# Mutating a minibinder against a DUF4911 domain-containing protein

The target is a DUF4911 domain-containing protein from a Deltaproteobacteria bacterium, possibly one domain of the full protein.

Target sequence: MNSVVLRLARKDIAYVKFILEGYDGLGVMRTLDPYTARVVIEYPKAQYDVLASLIDALKKERVVKEVLSWQA

Starting minibinder, 88 residues: MEEKIEEVVEEILENGGDDFEFDFDFEKELAKNPLLARELARKLAKKYAKKDKKELRKLLKKYEKKMKSGKNRLFYAMVAKFLEDLLQ

Backbone model:
Amino acid sequence: MNSVVLRLARKDIAYVKFILEGYDGLGVMRTLDPYTARVVIEYPKAQYDVLASLIDALKKERVVKEVLSWQA
Amino acid sequence: MEEKIEEVVEEILENGGDDFEFDFDFEKELAKNPLLARELARKLAKKYAKKDKKELRKLLKKYEKKMKSGKNRLFYAMVAKFLEDLLQ
């Protein structure tokens, strides 16, 4: 299982979690620090392209502030 | 796909006072494709952006209700999110 660590807008943590939970198998999010809005998404290798495209779109919307790391 | 998205946006706007139903094949794709859902929501919200804030709040409440109780909840959640941003 692969993971990606993101910094989100604080107000949008629940929104991102709702989106991920609604698309079966895309990824599972855990909040690392709610005050800094650091989260980790664990995702199947096969979902990388869809998840990365979604994160890029959310970055353009200023929901994702920063992609901190991709971890294999 | 962009032409289809614009078509669906206009259909939603034309039927916006009543319950709107997506074409079956499109609804299947919408339900499994977060990028399609996001882009449709973004374009729809862009059309709503010219409304005054009172009307935007009514729409926001409408879409917040839809995201909790029906089909296409994720699409409606994305619309609600964009409407919230317009109200900032």
């Amino acid at each position: 299982m692969n993971s990606v660590v993101l910094r989100l807008a604080r107000k949008d943590i629940a929104y991102v979690k709702f989106i991920l939970e609604g698309y079966d198998g895309l990824g599972v999010m855990r909040t690392l620090d709610p005050y800094t809005a650091r989260v980790v998404i664990e995702y199947p290798k096969a979902q990388y392209d869809v998840l990365a495209s979604l994160i890029d779109a959310l970055k353009k919307e200023r929901v994702v502030k920063e992609v901190l790391s991709w971890q294999a | 796909m962009e032409e289809k998205i614009e078509e669906v946006v206009e259909e939603i706007l034309e039927n916006g006072g009543d319950d709107f139903e997506f074409d079956f094949d499109f609804e299947k794709e919408l339900a499994k494709n977060p990028l399609l859902a996001r882009e449709l929501a973004r374009k729809l919200a862009k059309k709503y952006a010219k409304k005054d804030k009172k009307e935007l709040r009514k729409l926001l409440k409408k879409y917040e209700k839809k995201m909790k109780s029906g089909k296409n909840r994720l699409f409606y959640a994305m619309v609600a999110k964009f409407l919230e941003d317009l109200l900032q």

The site is mostly helical. The target's Tyr15, Phe18, Ile19 and Tyr23 form one largely nonpolar stretch, and its Val50, Leu54 and Ala57 form another, with charges at Lys11, Asp12 and Glu61. Binder helix 5 covers the first stretch with Leu74, Ala77, Met78 and Lys81, while helix 3 meets the second with Pro34, Leu35 and Arg38.

All structures and changes in binding described here are computed, not measured. Each design is made from the running best, initially the starting sequence, and compared with it.

## Design 1: K32V, M78V, K81F

With K32V, M78V and K81F, predicted binding is much weaker. In the starting binder, Met78 rests on the target's Ile19, and Lys81 lies against Tyr15 while forming a salt bridge with Asp12. Phenylalanine cannot keep that bridge, and valine has less reach than methionine. Either could matter, but the variant cannot be placed reliably on the target.

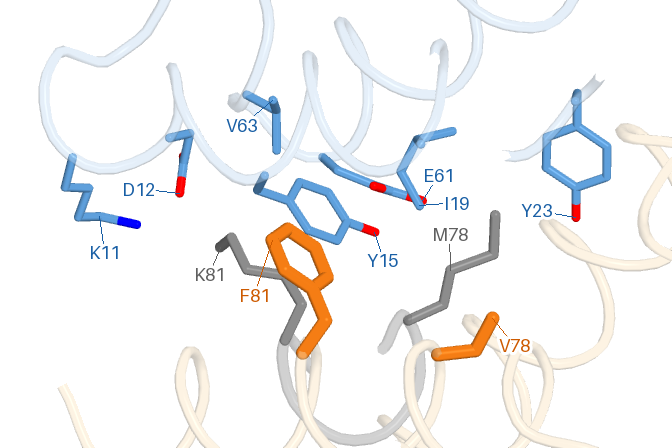
K81F and M78V overlaid on the earlier pose near the target's Asp12, Tyr15 and Ile19, with old side chains gray, new ones orange and target residues blue. Only one of the repeated predictions is pictured each time, with dashes for its possible hydrogen bonds; a bond that most other predictions lack is treated as absent in the text.

## Design 2: R38H

R38H makes predicted binding stronger and is carried forward. On binder helix 3, Arg38 touches the target's Ala57 and pairs with Glu61; histidine keeps only the Ala57 contact. The contacts do not explain the gain, but they show that a modelled salt bridge can be dispensable.

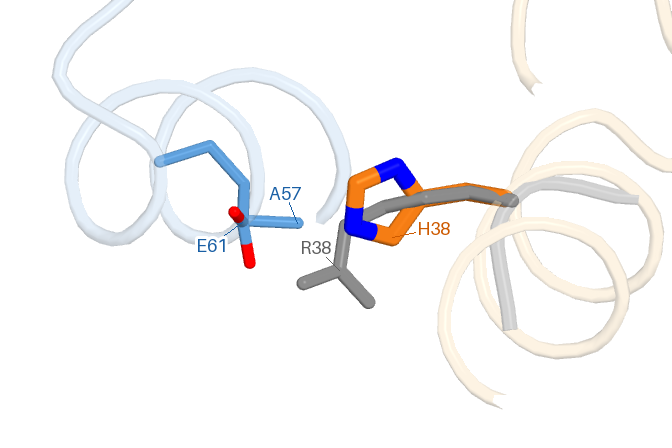
R38H beside the target's Ala57 and Glu61.

## Design 3: A37V

Predicted binding is much weaker after A37V. Ala37, on binder helix 3, only grazes the target's Tyr23, yet valine here leaves no dependable model of the complex. Its branched side chain may be too bulky for the space, or may suit the helix less well.

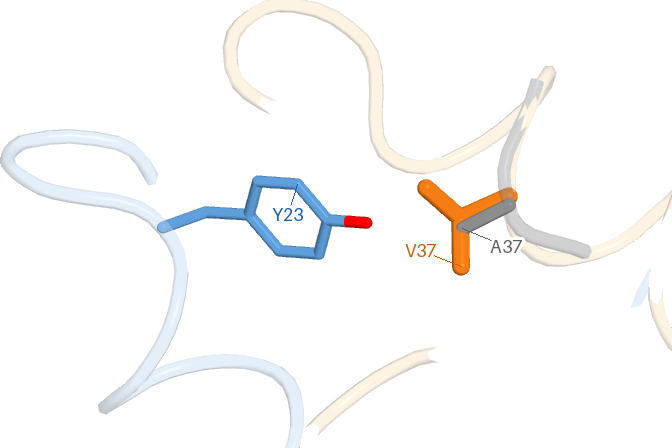
A37V near the target's Tyr23.

## Design 4: A77E

A77E gives much weaker predicted binding. Both alanine and glutamate sit against the target's Phe18 from binder helix 5, so the contact survives. The likely cost is chemical: a carboxylate beside a nonpolar ring gives up some water without gaining a charged partner.

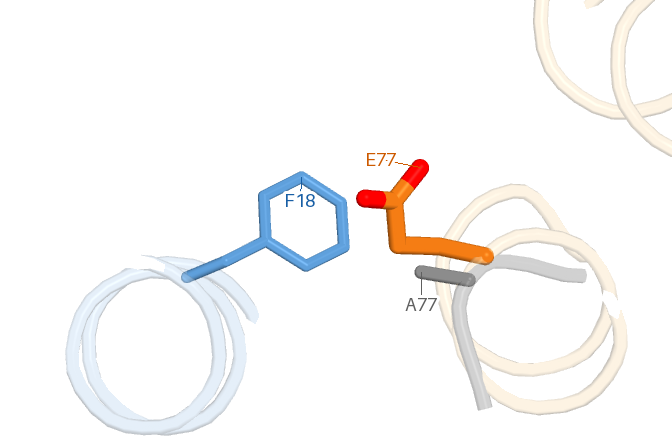
A77E beside the target's Phe18.

## Design 5: P34E, L74V, K81T, D85G

Together, P34E, L74V, K81T and D85G leave predicted binding much weaker. The binder's Pro34 and Leu74 normally flank the target's Tyr23, while Lys81 and Asp85 pair with the target's Asp12 and Lys11. The mutations put charge against a nonpolar patch, shorten the leucine and remove both bridging charges. With no trustworthy pose, these possible costs cannot be separated.

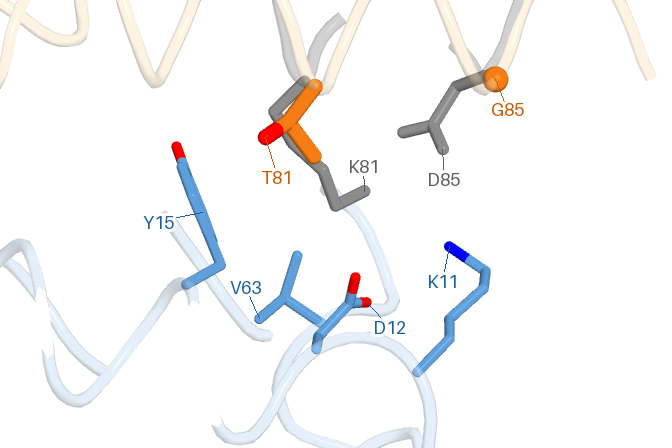
K81T and D85G overlaid on the earlier pose, near the target's Lys11, Asp12 and Tyr15.

## Design 6: R73S, L74F, F82L

The design carrying R73S, L74F and F82L has much weaker predicted binding. All three lie on binder helix 5, where Arg73 brushes the target's Phe18, Leu74 covers Phe18, Ile19, Gly22 and Tyr23, and Phe82 meets Glu61. The new arrangement is uncertain, and no single mutation can be blamed.

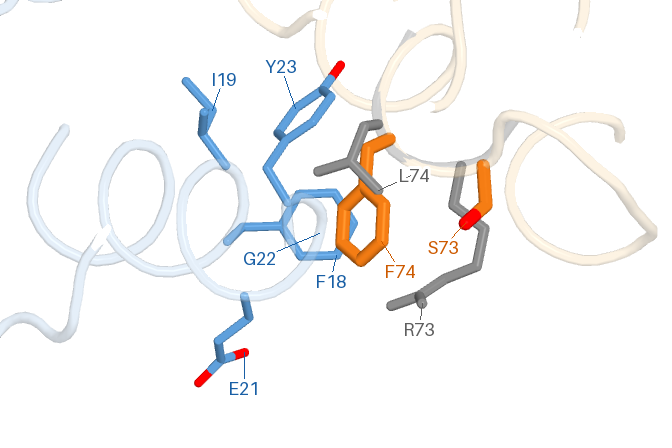
L74F and R73S near the target's Phe18, Ile19, Gly22 and Tyr23.

## Design 7: L35E, H38R, K43H, Q88N

L35E, H38R, K43H and Q88N make predicted binding much weaker, and no clear pose emerges. Binder residues 43 and 88 have no lasting target contact beforehand, and H38R undoes the earlier gain. L35E puts a charge where leucine lies on the target's Ser53 and Leu54, plausibly a further penalty.

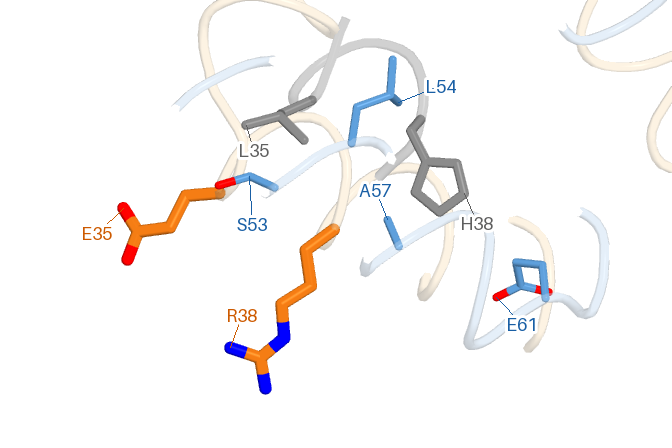
H38R and L35E overlaid on the earlier pose, by the target's Ser53, Leu54, Ala57 and Glu61.

## Design 8: L35I, H38R, M78A, D85K

Predicted binding is much weaker with L35I, H38R, M78A and D85K. Besides giving up His38, the binder loses most of the side chain that reaches the target's Tyr15 and Ile19 from position 78. D85K could also turn attraction to the target's Lys11 into repulsion. These are inferences from the old contacts, as the new ones are unresolved.

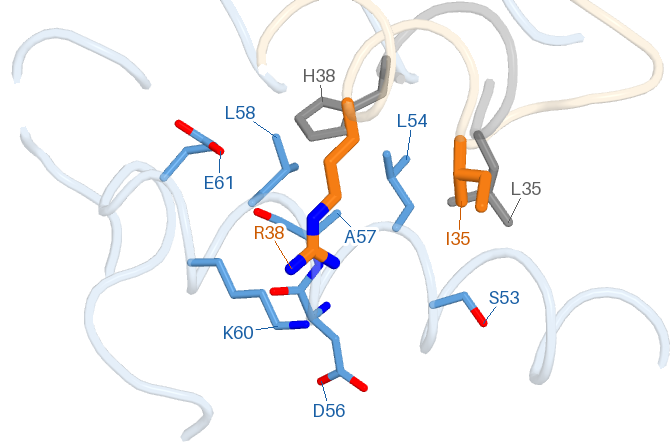
H38R and L35I overlaid on the earlier pose, by the target's Ser53, Leu54, Ala57 and Glu61.

## Design 9: E7K, L36V, K81R, F82K

With E7K, L36V, K81R and F82K, predicted binding is stronger, and all four join His38 in the running best. The binder's Phe82 merely leans on the target's Glu61, whereas Lys82 forms a salt bridge with it. Arg81 preserves lysine's contacts with the target's Asp12 and Tyr15, and remains near the like charge of Lys11.

Elsewhere, the binder's His38 gains a hydrogen bond to Glu61 and its Leu35 reaches the target's Val50, while residues 7 and 36 make no persistent contact. Better pairing of Glu61 is a reasonable explanation, though no mutation is tested alone.

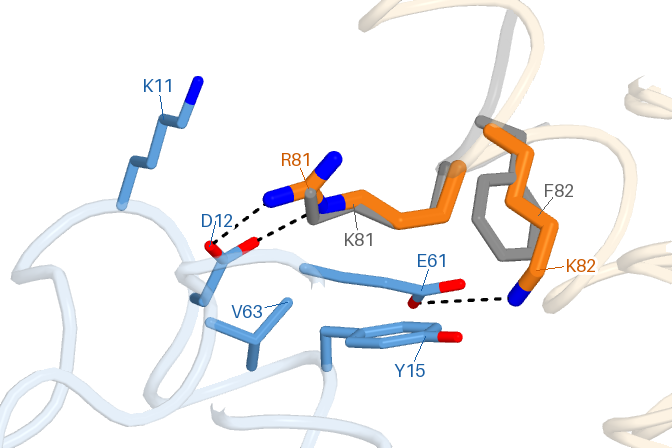
K81R and F82K with the target's Lys11, Asp12, Tyr15 and Glu61.

## Design 10: A31R, L74Y, K82N

A31R, L74Y and K82N yield much weaker predicted binding. The binder's Tyr74 still meets the target's Gly22 and Tyr23 but loses leucine's contacts with Phe18 and Ile19. Neutral Asn82 gives up the bridge to the target's Glu61, and Arg31, like alanine, only skims Tyr23. Lost packing and lost charge pairing may both contribute.

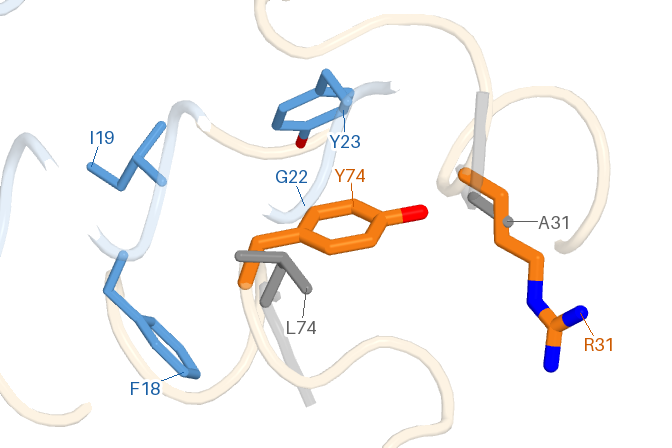
L74Y and A31R near the target's Phe18, Ile19, Gly22 and Tyr23.

## Design 11: M78Q

M78Q makes predicted binding weaker. The binder's Gln78 touches the target's Tyr15 as well as Ile19, the residue methionine rests on. A polar amide probably suits this nonpolar surface less well, even though the two side chains are similar in length.

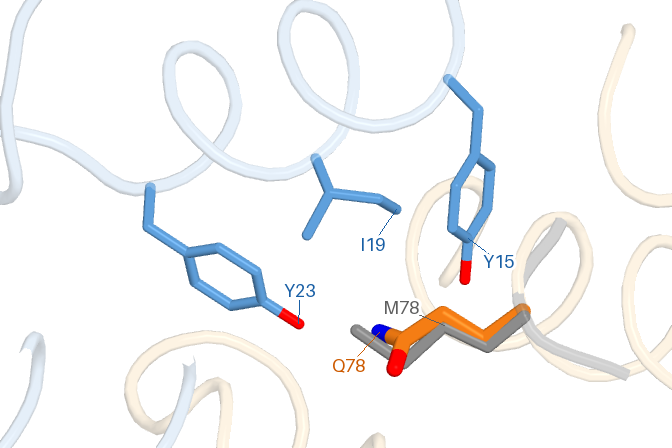
M78Q near the target's Tyr15, Ile19 and Tyr23.

## Design 12: K32E, P34N, L35F, K82E

After K32E, P34N, L35F and K82E, predicted binding is much weaker, with no settled placement of the binder. K82E puts an acid where lysine pairs with the target's Glu61, which is likely to repel. P34N and L35F also alter the polarity and shape of two binder residues that cover the target's Val50.

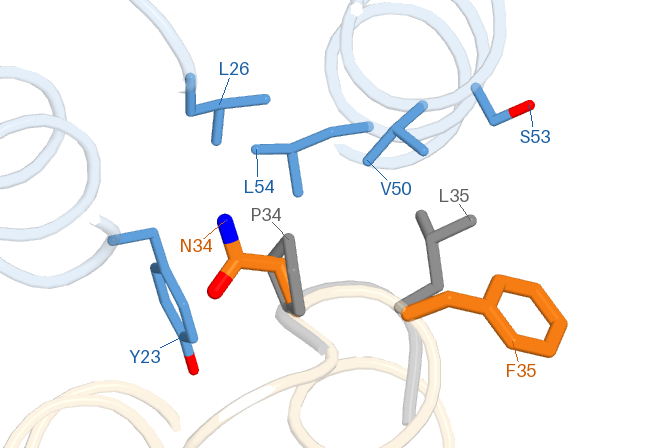
P34N and L35F overlaid on the earlier pose, by the target's Tyr23, Val50, Ser53 and Leu54.

## Design 13: L35H, L74M, A77V, R81V

Combining L35H, L74M, A77V and R81V gives much weaker predicted binding. Three nonpolar contact residues on binder helices 3 and 5 change at once, and Val81 cannot form a salt bridge with the target's Asp12. The modelled complex is too uncertain to show which change matters most.

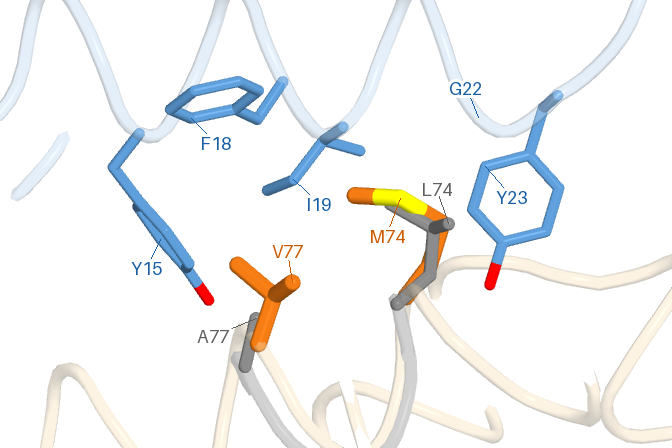
L74M and A77V near the target's Phe18, Ile19, Gly22 and Tyr23.

## Design 14: A31Y, L74F, M78V

A31Y, L74F and M78V make predicted binding stronger, and this design becomes the running best. On binder helix 2, Tyr31 lies against the target's Tyr23, which alanine hardly reaches, and hydrogen-bonds to the backbone of Asp24. The binder's Phe74 keeps Ile19 and Tyr23 but trades Phe18 and Gly22 for Leu54, Ala57 and Leu58, spanning both nonpolar stretches of the target. The shorter Val78 makes only glancing contact.

The binder also shifts: its Ala77 leaves the target's Phe18, and its Leu35 leaves Val50 and Leu54 while gaining a backbone hydrogen bond to Ser53. The two new rings plausibly drive the gain, but neither is isolated. L74F also appears in design 6, so its value may depend on the surrounding residues.

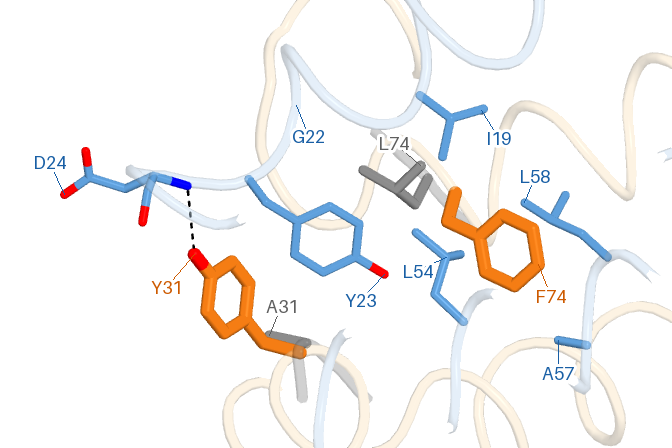
L74F and A31Y, with the old binder overlaid on the new pose, among the target's Ile19, Tyr23, Asp24, Leu54, Ala57 and Leu58.

## Design 15: K32N, L35E, V78F

Predicted binding becomes much weaker with K32N, L35E and V78F. The binder's Leu35 lies across the target's Asp56, Ala57 and Lys60. Glutamate keeps the backbone bond to Ser53 but loses that packing and brings a like charge near Asp56. The binder's Phe78 reaches the target's Ala57 and Glu61 while Phe74 loses Leu58, suggesting that the rings compete for space. Residue 32 stays peripheral.

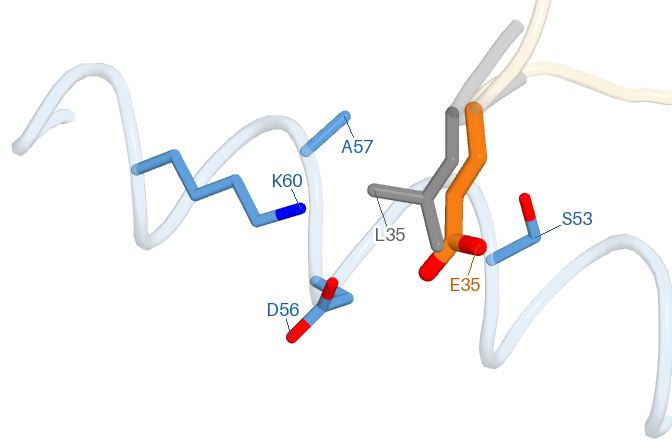
L35E beside the target's Ser53, Asp56, Ala57 and Lys60.

## Design 16: F74M

F74M alone gives weaker predicted binding. Methionine retains the target's Ile19 and Tyr23 but loses Leu54, Ala57 and Leu58, and new contacts from the binder's Ala77 and Val78 do not make up the difference. Nonpolar character alone seems insufficient here, with the broad ring better able to span the site.

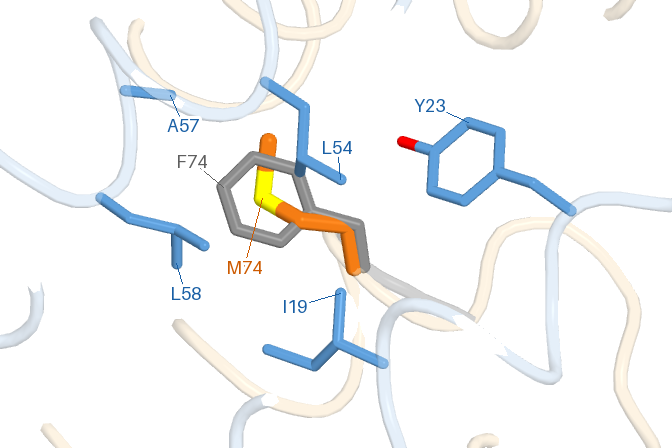
F74M among the target's Ile19, Tyr23, Leu54, Ala57 and Leu58.

## Design 17: K32Q, R73N, F74A

K32Q, R73N and F74A leave predicted binding much weaker. In the running best, Arg73 lies along the target's Phe18, Ile19 and Gly22 and hydrogen-bonds to the Phe18 backbone; the shorter asparagine holds none of these. Ala74 retains only the target's Tyr23. The binder moves and Tyr31 loses both its interactions, which suggests that residues 73 and 74 help position the rest of the interface.

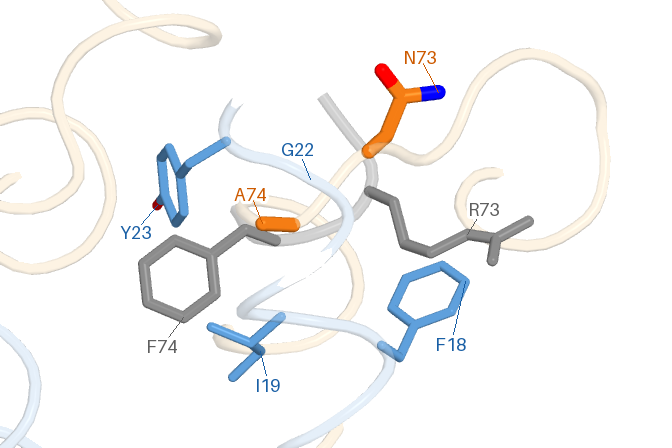
F74A and R73N, with the old binder overlaid on the new pose, near the target's Phe18, Ile19, Gly22 and Tyr23.

## Design 18: L35F, G70Y, R81V

With L35F, G70Y and R81V, predicted binding is much weaker and the pose is undetermined. Val81 cannot keep arginine's bridge to the target's Asp12. The new rings may also crowd the interface, one where Leu35 meets the target's Asp56, Ala57 and Lys60, the other replacing a loop glycine near the target's Gly22.

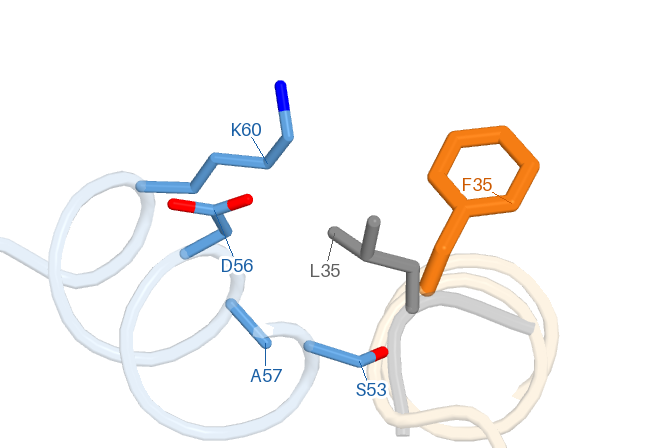
L35F overlaid on the earlier pose, beside the target's Ser53, Asp56, Ala57 and Lys60.

## The overall best design

Design 14 is the best overall, with much stronger predicted binding than the start and a confidently modelled interface. It carries E7K, A31Y, L36V, R38H, L74F, M78V, K81R and F82K.

Final sequence: MEEKIEKVVEEILENGGDDFEFDFDFEKELYKNPLVAHELARKLAKKYAKKDKKELRKLLKKYEKKMKSGKNRFFYAVVARKLEDLLQ

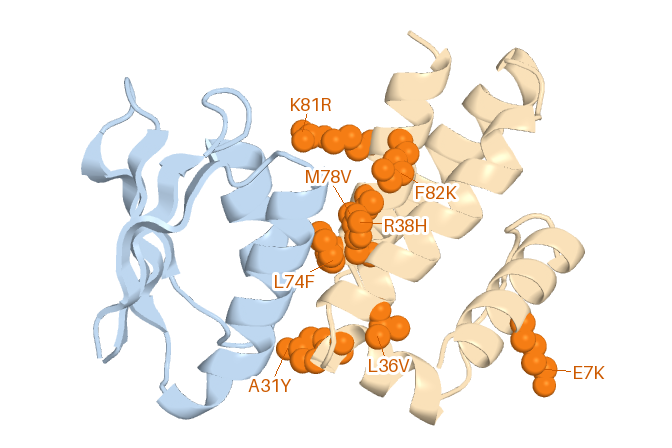
The whole final complex, with the target pale blue, the binder pale orange and side chains that differ from the start as orange spheres.

## What this target wants from a binder

The predictions favor a nonpolar center, with phenylalanine at binder position 74 joining the target's Ile19 and Tyr23 to Leu54, Ala57 and Leu58. Around it, the binder's Tyr31 covers Tyr23, Pro34 and Leu35 follow the target helix from Val50 to Lys60, and the long Arg73 reaches the Phe18 backbone. For the target's acids, they favor a positive residue at 81 facing Asp12, and His38 with Lys82 facing Glu61. Single mutations support His38 and Phe74, while the other choices rest on contacts and grouped changes.

The predictions disfavor valine in place of Ala37, an acid at 77 and a polar amide at 78, each tested alone before the pose shifts. Less directly, they argue against acids at 35 or 82, a small residue at 74, and removing the positive charge at 81.